User: The target is a GRAM domain protein from Kurthia.

Target sequence: MENTTSISTHLHAFLNKNERVQVQLVGNFAYVHAETKGTLFATNERICFYAHDDSAFLTFDYYEIDAVILHPDEVIFYNQGERHILSDIEQGNVEEFNQFVIDRMQIKS

Starting nanobody, numbered sequentially along the chain: QVQLQESGGGLVQAGGSLKLSCTASGLTFSDYNMGWFRQIARKKREFVASILARSGKTNYLDSVKGRFIISRDDAKNTLYLQMNSLKPEDTAVYYCAALPPKNWFRDDEFWDYWGQGTQVTVSS

Predicted starting complex, target first:
């Protein structure tokens, strides 16, 4: 039985008071010059990435997302001109995640 | 010019308590994530605790959780670390550090501003 309590506890330290995780994926996240395993998740407020080694917590506000590129096996989005990729996805539904983010982007436009 | 100045270090018996302070100038303190790191001899600086700008949410090194309490007073531009139930392995130079918004990183290389450090020595 996997212990998910530790990850949930650390994640709560970064979330805002009424922020709720809606969809999530587990995979390898490439950002800038690093790639690390973690959870990419969309909340009612933003996209977040939590590195499983507790090394980083990254945020991407919906109004700053330029584009979502549809791919069956990867999540690909652009934030302020930079491309971000979640690959080697072990858990979660890519299509569900992408649809949720796209719906949130349309609400903010 | 950004300056961070630690104080409150010293010699204390095991089981004792100390409170560290860090005053900041030259930055808009309330915008910065603030943290404490510590360093033993010539080893890599170790993350101890952080407190986020605005939300005030905290993170702790597992070995200090429940014993150390980080806090901030934005009106006084001051960061605190209350250290309770001190152990000899807590002996280190403690550094105050500031991290720009909006991402959080454990690795000290992402933290822009540093104090000069204050020695904490815990005797057995």
């Amino acid at each position: 039985m996997e212990n998910t309590t530790s990850i949930s506890t650390h994640l709560h330290a970064f979330l805002n008071k009424n922020e709720r995780v809606q969809v999530q994926l587990v995979g390898n996240f490439a950002y800038v010059h690093a790639e690390t395993k973690g959870t990419l998740f969309a909340t009612n407020e933003r996209i977040c990435f939590y590195a499983h080694d507790d090394s980083a917590f990254l945020t991407f506000d919906y109004y700053e997302i330029d584009a979502v590129i549809l791919h069956p096996d990867e999540v690909i989005f652009y934030n302020q001109g930079e491309r971000h990729i979640l690959s080697d996805i072990e858990q979660g539904n890519v299509e569900e995640f992408n649809q949720f983010v796209i719906d949130r982007m349309q609400i903010k436009s | 010019q950004v300056q961070l100045q630690e104080s409150g270090g010293g010699l204390v018996q095991a089981g004792g308590s100390l409170k560290l302070s860090c005053t900041a100038s030259g930055l808009t303190f309330s915008d910065y994530n603030m943290g404490w790191f510590r360093q033993i001899a010539r080893k890599k600086r170790e993350f101890v605790a952080s407190i986020l700008a605005r939300s005030g949410k905290t993170n702790y090194l597992d070995s200090v959780k429940g014993r150390f309490i980080i806090s901030r007073d934005d009106a006084k531009n001051t960061l605190y670390l209350q250290m309770n139930s001190l152990k000899p392995e807590d002996t280190a130079v403690y550094y105050c550090a500031a991290l720009p918004p909006k991402n959080w990183f454990r690795d000290d290389e992402f933290w822009d501003y540093w104090g000069q450090g204050t020695q904490v020595t815990v005797s057995s």

The structures and binding effects discussed here are plausible, but they are computed rather than measured.

What happens with K102G, N103F and W104S together in the nanobody's CDR3?

Model: This variant is predicted to destabilize the complex severely, and it has no reliable docked position. Originally, K102 forms salt bridges with target D61 and E64, while N103 rests against target L58 and hydrogen-bonds to the T59 backbone. W104 lies against target F14, S55 and A56 and pairs backbone to backbone with F57. The swaps remove a charge, an amide and a large ring at once, so none can be singled out.

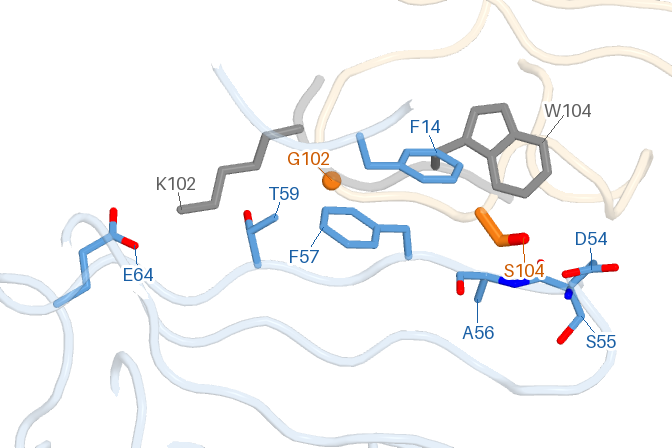
W104S and K102G laid onto the earlier pose near target F14, F57 and E64, with old side chains gray, new ones orange and target residues blue. Dashes in these pictures mark polar contacts in a single prediction; the description keeps to bonds found in a majority of the models.

User: What about L52Y in CDR2 of the starting design?

Model: It is predicted to bind worse. Tyrosine keeps leucine's contact with F14, on a target helix, and binder K102 gains a contact with target T59. The contacts don't explain the decline, though the larger ring may fit less comfortably.

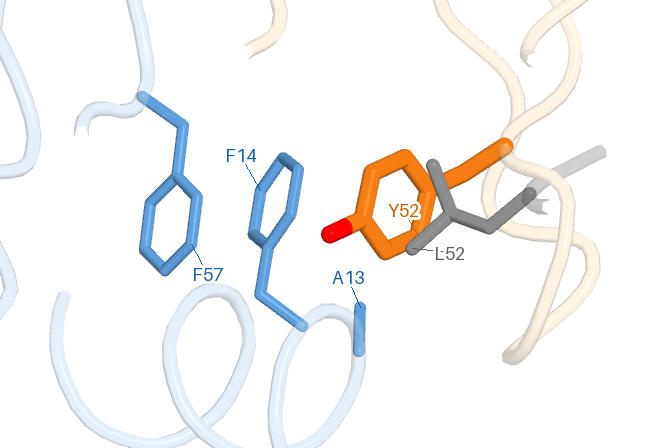
L52Y beside target A13, F14 and F57.

User: And K102Y with R106Y?

Model: The pair is predicted to be very harmful, leaving the binding arrangement uncertain. Tyrosine cannot replace K102's salt bridges to target D61 and E64. R106 had lain against target S55 and hydrogen-bonded to the backbone of D54 and S55. Losing positive charge near acidic residues is a plausible cause, but either swap could be responsible.

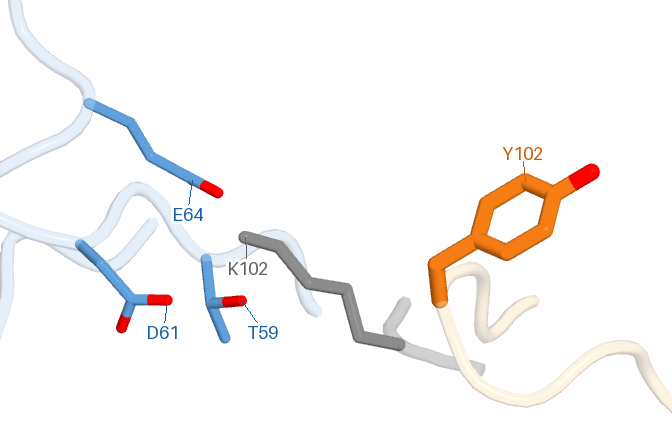
K102Y laid onto the earlier pose near target T59, D61 and E64.

User: How does N103T do alone?

Model: It is predicted to bind much worse, and the model cannot place it with confidence. Asparagine sits against L58 and hydrogen-bonds to the backbone of T59, both on a target strand. Threonine can also form hydrogen bonds, but it is shorter and branches near the backbone, which may suit this stretch of CDR3 less well.

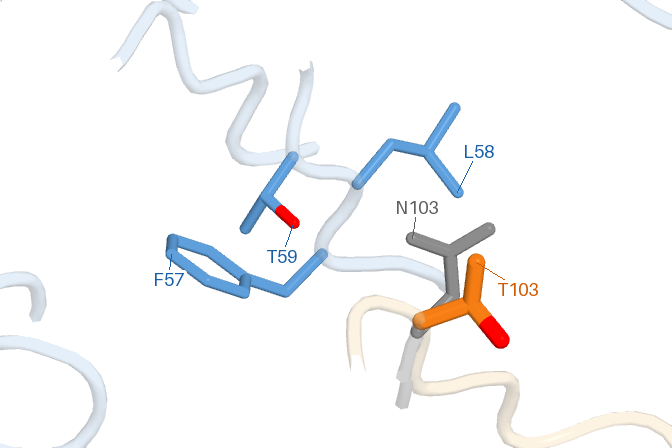
N103T beside target F57, L58 and T59.

User: Suppose L52I is combined with W104Y.

Model: That is predicted to destabilize the complex. I52 still meets target F14. Y104 keeps tryptophan's contacts with target F14 and A56 and the backbone bond to F57, trading a contact with target S55 for one with F57. Binder S55 also reaches target A13, and binder K57 reaches H10. With so much preserved, the contacts offer no clear cause.

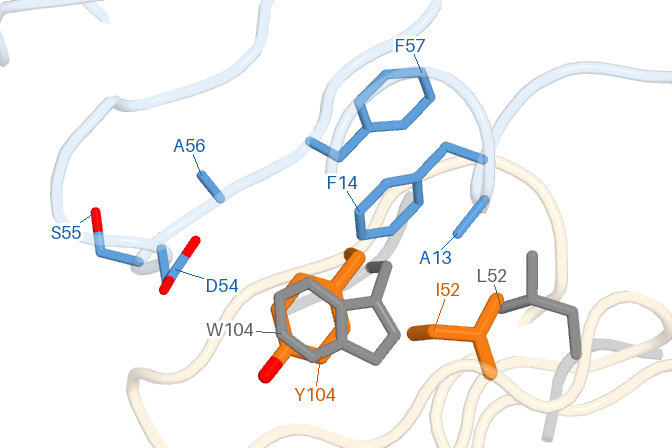
W104Y and L52I near target F14, A56 and F57.

User: What do N103S and W104I do?

Model: They are predicted to do a great deal of harm, and no dependable pose emerges. These positions hold CDR3 along the target strand at F57 to T59. Serine has less reach than asparagine, and isoleucine lacks the broad ring that meets target F14, so both could contribute.

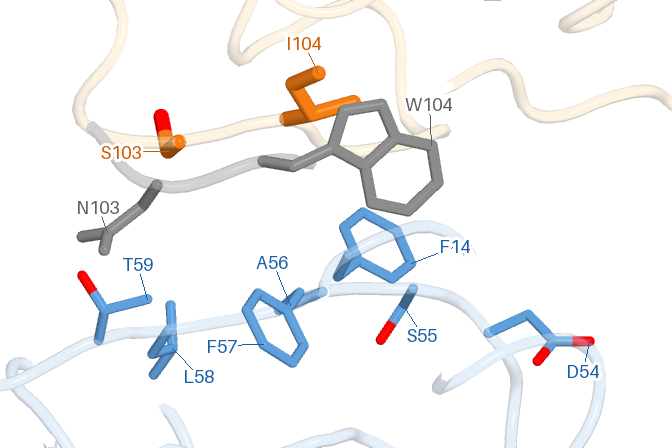
W104I and N103S laid onto the earlier pose near target F14, F57, L58 and T59.

User: What about P101G, also in CDR3?

Model: P101G is predicted to stabilize the complex, and it replaces the starting sequence as the best design so far. Neither proline nor glycine makes lasting contact with the target, so any explanation is indirect. Glycine allows backbone angles that proline forbids, which may help the neighboring binder residues settle against the target strand.

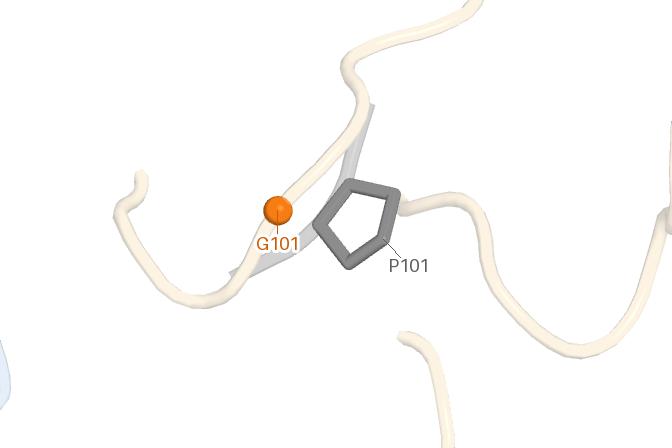
P101G, with no target residue close enough to be drawn.

User: With G101 in place, how does L52Y fare?

Model: Here it is predicted to bind much worse than the best design so far. Y52 meets target F14 as leucine does, but binder K102 loses its salt bridge with target D61. The bulkier ring may shift how the nanobody sits, with a cost elsewhere in the interface.

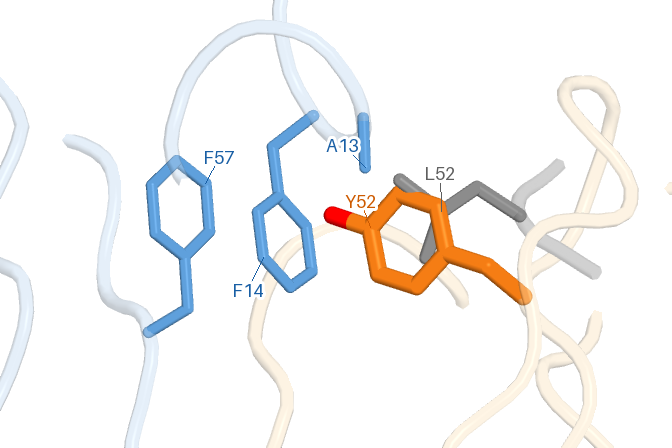
L52Y in the G101 design, beside target A13, F14 and F57.

User: And the nanobody swaps S55R and N103G?

Model: Together they are predicted to be highly harmful, with no trustworthy placement on the target. Binder S55, in CDR2, only grazes target N16, and arginine adds considerable bulk and charge there. Glycine removes the side chain that N103 sets against target L58 and T59. Their effects cannot be separated.

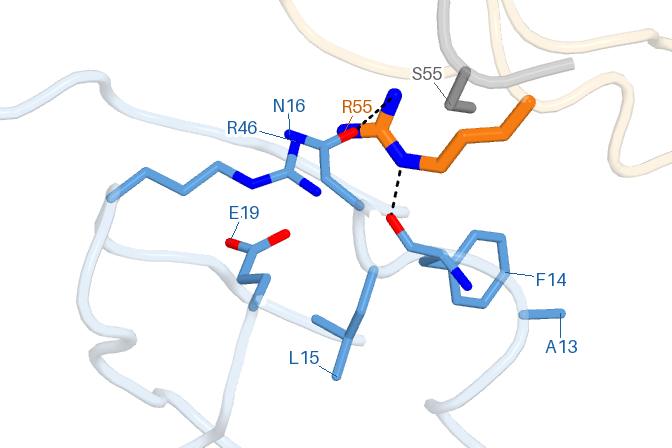
S55R near target A13, F14, N16 and R46.

User: What does L52S do?

Model: The variant is predicted to bind worse. Leucine lies against target F14, whereas serine makes no persistent target contact. A small polar side chain probably leaves that hydrophobic ring less well covered.

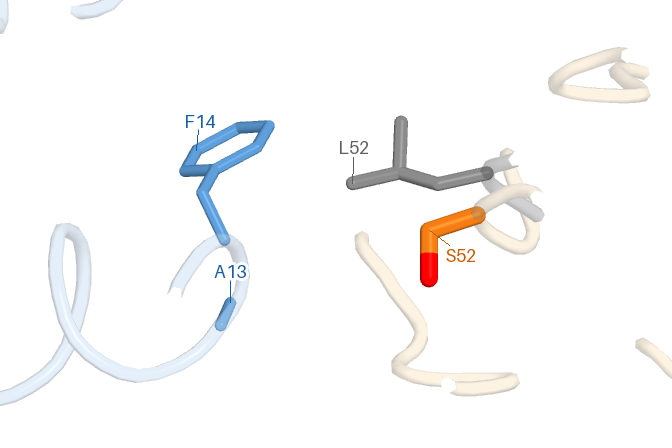
L52S beside target A13 and F14.

User: How about W104I by itself?

Model: A large destabilization of the complex is predicted, and the pose becomes uncertain. Tryptophan lies against target F14 and A56 while its backbone bonds to F57. Isoleucine is hydrophobic too, so that property alone seems insufficient. A flat aromatic ring probably matters, since the variant carrying Y104 at least keeps its pose.

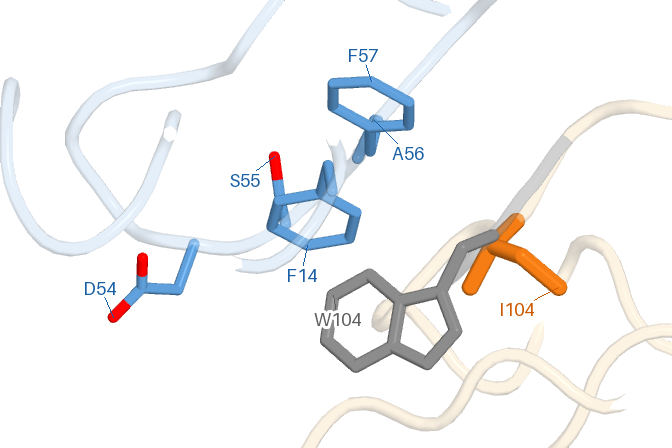
W104I near target F14, A56 and F57.

User: What happens with F105R and R106L?

Model: This variant is predicted to bind far worse and finds no convincing position. F105 occupies a largely hydrophobic patch of target Y31, A56 and L58, where a charged arginine is likely a poor match. R106 in this design forms a salt bridge with target D54, which leucine cannot do. Either change could account for the result.

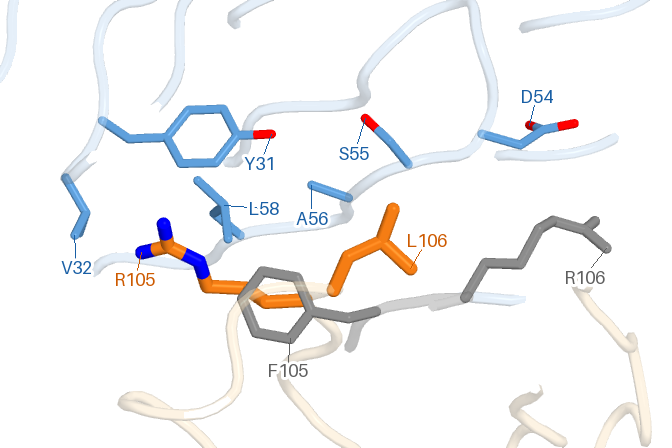
F105R and R106L near target Y31, D54, A56 and L58.

User: And K57G in CDR2 with F105Y in CDR3?

Model: The combination is predicted to be helpful and becomes the best design so far, alongside G101. Y105 keeps phenylalanine's contacts with target Y31, A56 and L58, while G57 only brushes target A13, where lysine had rested. Nearby, binder S55 gains a hydrogen bond to the A13 backbone. Binder R54 gains a salt bridge with target D61, although it also approaches the like-charged R46. Removing the lysine may let CDR2 sit closer, but neither swap is tested alone.

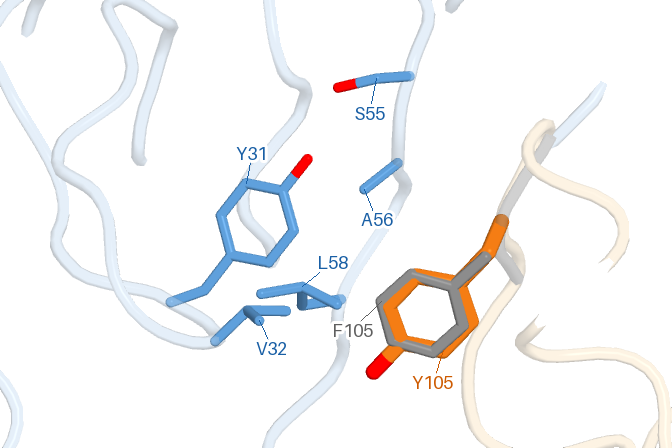
F105Y beside target Y31, A56 and L58.

User: What about W111Y in CDR3?

Model: It is predicted to be harmless, with no clear benefit, so it is not kept. Neither ring makes sustained contact with the target. Binder W104 gains a contact with target D54, and K102 loses a hydrogen bond to the target T59 backbone, with little net effect.

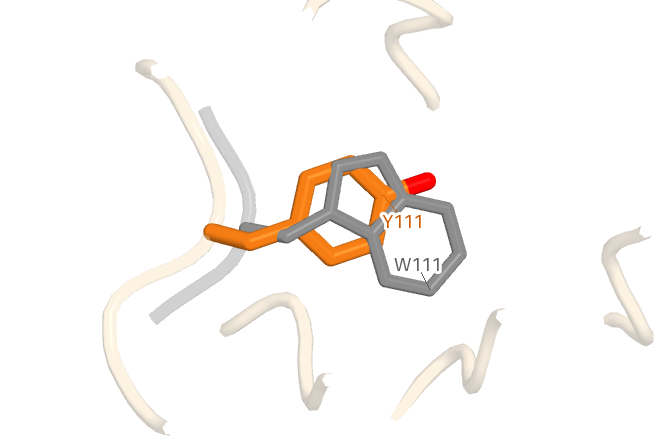
W111Y, with no target residue close enough to be drawn.

User: What if F29L, N59Y and W111Y are made together?

Model: This variant is predicted to bind better, and all three swaps join the best design so far. In CDR2, N59 meets only target F14, whereas Y59 spans H10 and F14 on the helix. Binder positions 29, in CDR1, and 111 have no stable target contact before or after.

Binder L52 now reaches target A13, binder S55 reaches F14, and K102 hydrogen-bonds to target Y63. K102 and R106 lose hydrogen bonds to the target backbone at T59 and D54, respectively. Broader coverage of the helix by Y59 is a reasonable explanation, though its contribution is not isolated.

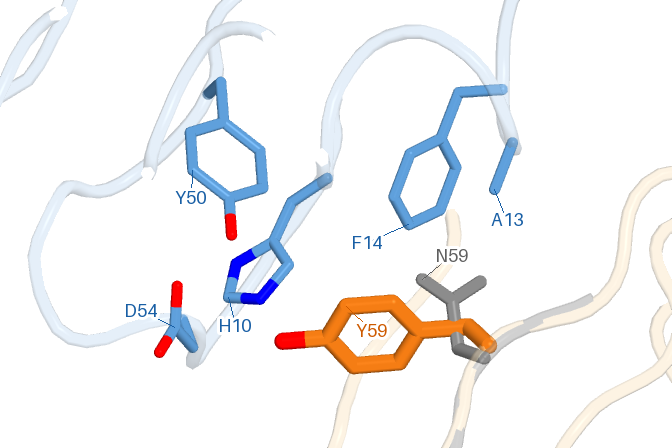
N59Y beside target H10, A13 and F14.

User: How do R54S and G57R fare in CDR2?

Model: They are predicted to destabilize the complex greatly. R54 forms salt bridges with target E45 and D61 and lies against R46, while serine merely skims N16. R57 gains a firmer contact with target A13 and hydrogen bonds to the H12 and L15 backbone, and binder R106 bonds to the backbone of target D53 and D54.

However, binder L52 loses target A13, and binder S55 loses both A13 and F14. The new bonds apparently do not make up for the missing salt bridges and the altered fit on the helix.

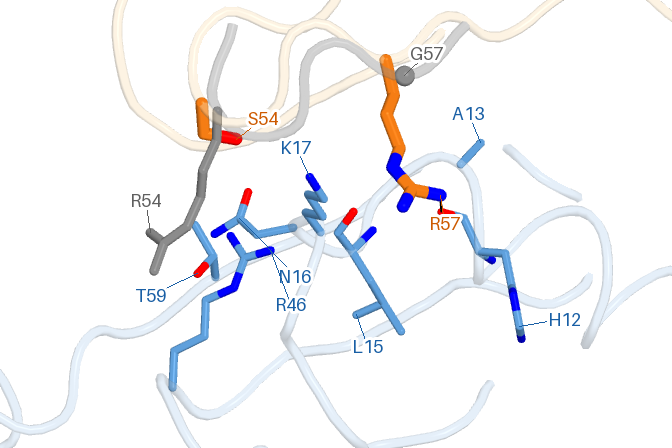
R54S and G57R near target H12, A13, L15, N16 and R46.

User: What about R54I, W104V and Y105I?

Model: These are predicted to be very harmful, and the docking is unresolved. I54 cannot form salt bridges with target E45 and D61. V104 and I105 put small branched side chains where rings had covered target F14, Y31 and the strand from A56 to L58. The result agrees with W104I alone, but the blame cannot be divided.

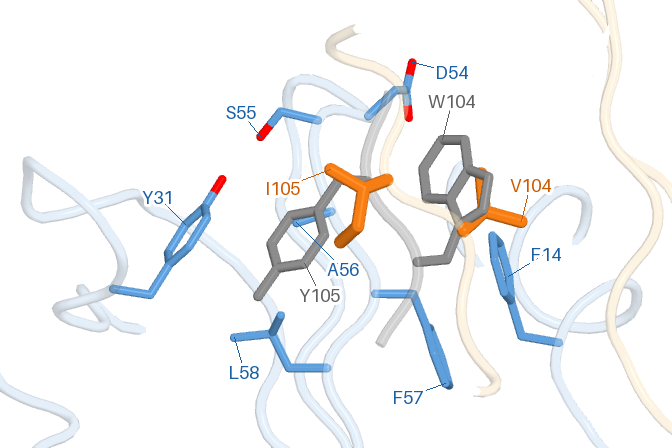
W104V and Y105I laid onto the earlier pose near target F14, Y31, A56 and L58.

User: And R54F, N103T and R106K?

Model: Much worse binding is predicted. F54 gives up the salt bridges to target E45 and D61 and scarcely reaches N16. T103 keeps asparagine's contacts with target L58 and T59, so threonine can make them in this setting. K106 keeps the contact and backbone bond with target S55, and both it and binder Y59 gain contact with target D54.

Meanwhile, binder L52 loses target A13, binder S55 loses F14, and K102 loses Y63. Removing R54 is a likely contributor, although N103T is also predicted to be very harmful by itself in the starting design.

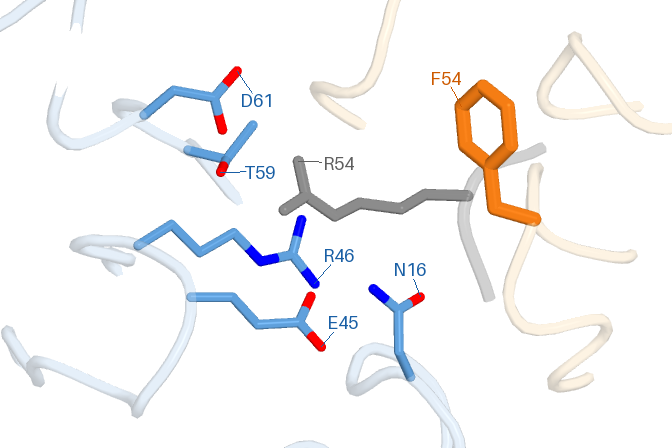
R54F near target N16, E45, R46 and D61.

User: Which design comes out best overall?

Model: The one carrying F29L, K57G, N59Y, P101G, F105Y and W111Y. It is predicted to bind far better than the starting nanobody, and its interface is modelled with confidence.

Its sequence is: QVQLQESGGGLVQAGGSLKLSCTASGLTLSDYNMGWFRQIARKKREFVASILARSGGTYYLDSVKGRFIISRDDAKNTLYLQMNSLKPEDTAVYYCAALPGKNWYRDDEFYDYWGQGTQVTVSS

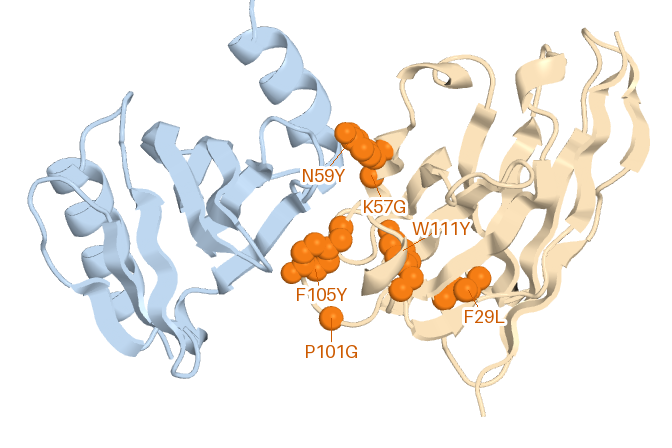
The whole final complex, with the target pale blue, the binder pale orange and side chains that differ from the start as orange spheres.

User: What does this target want from a binder?

Model: The predictions favor a CDR3 that runs along the target strand from A56 to T59. Binder N103 bonds to the T59 backbone, W104 pairs with the F57 backbone and sets its ring against F14, and an aromatic residue at binder position 105 covers target Y31, A56 and L58. Binder R106 continues the backbone pairing at target S55, and binder F110 adds a contact with target V32.

They also favor positive charges facing the target's acidic residues, with binder K102 at D61 and E64 and binder R54 at E45 and D61, although neither is swapped alone. Against the target helix bearing H10, A13 and F14, the preferred CDR2 has a medium-sized hydrophobic leucine at 52, serine at 55, glycine at 57 and tyrosine at 59. Glycine is favored over proline at binder position 101, even without a target contact.

The changes to avoid are losing the aromatic ring at binder position 104, replacing N103, putting tyrosine or serine at 52, and removing the positive charges at 54 and 102.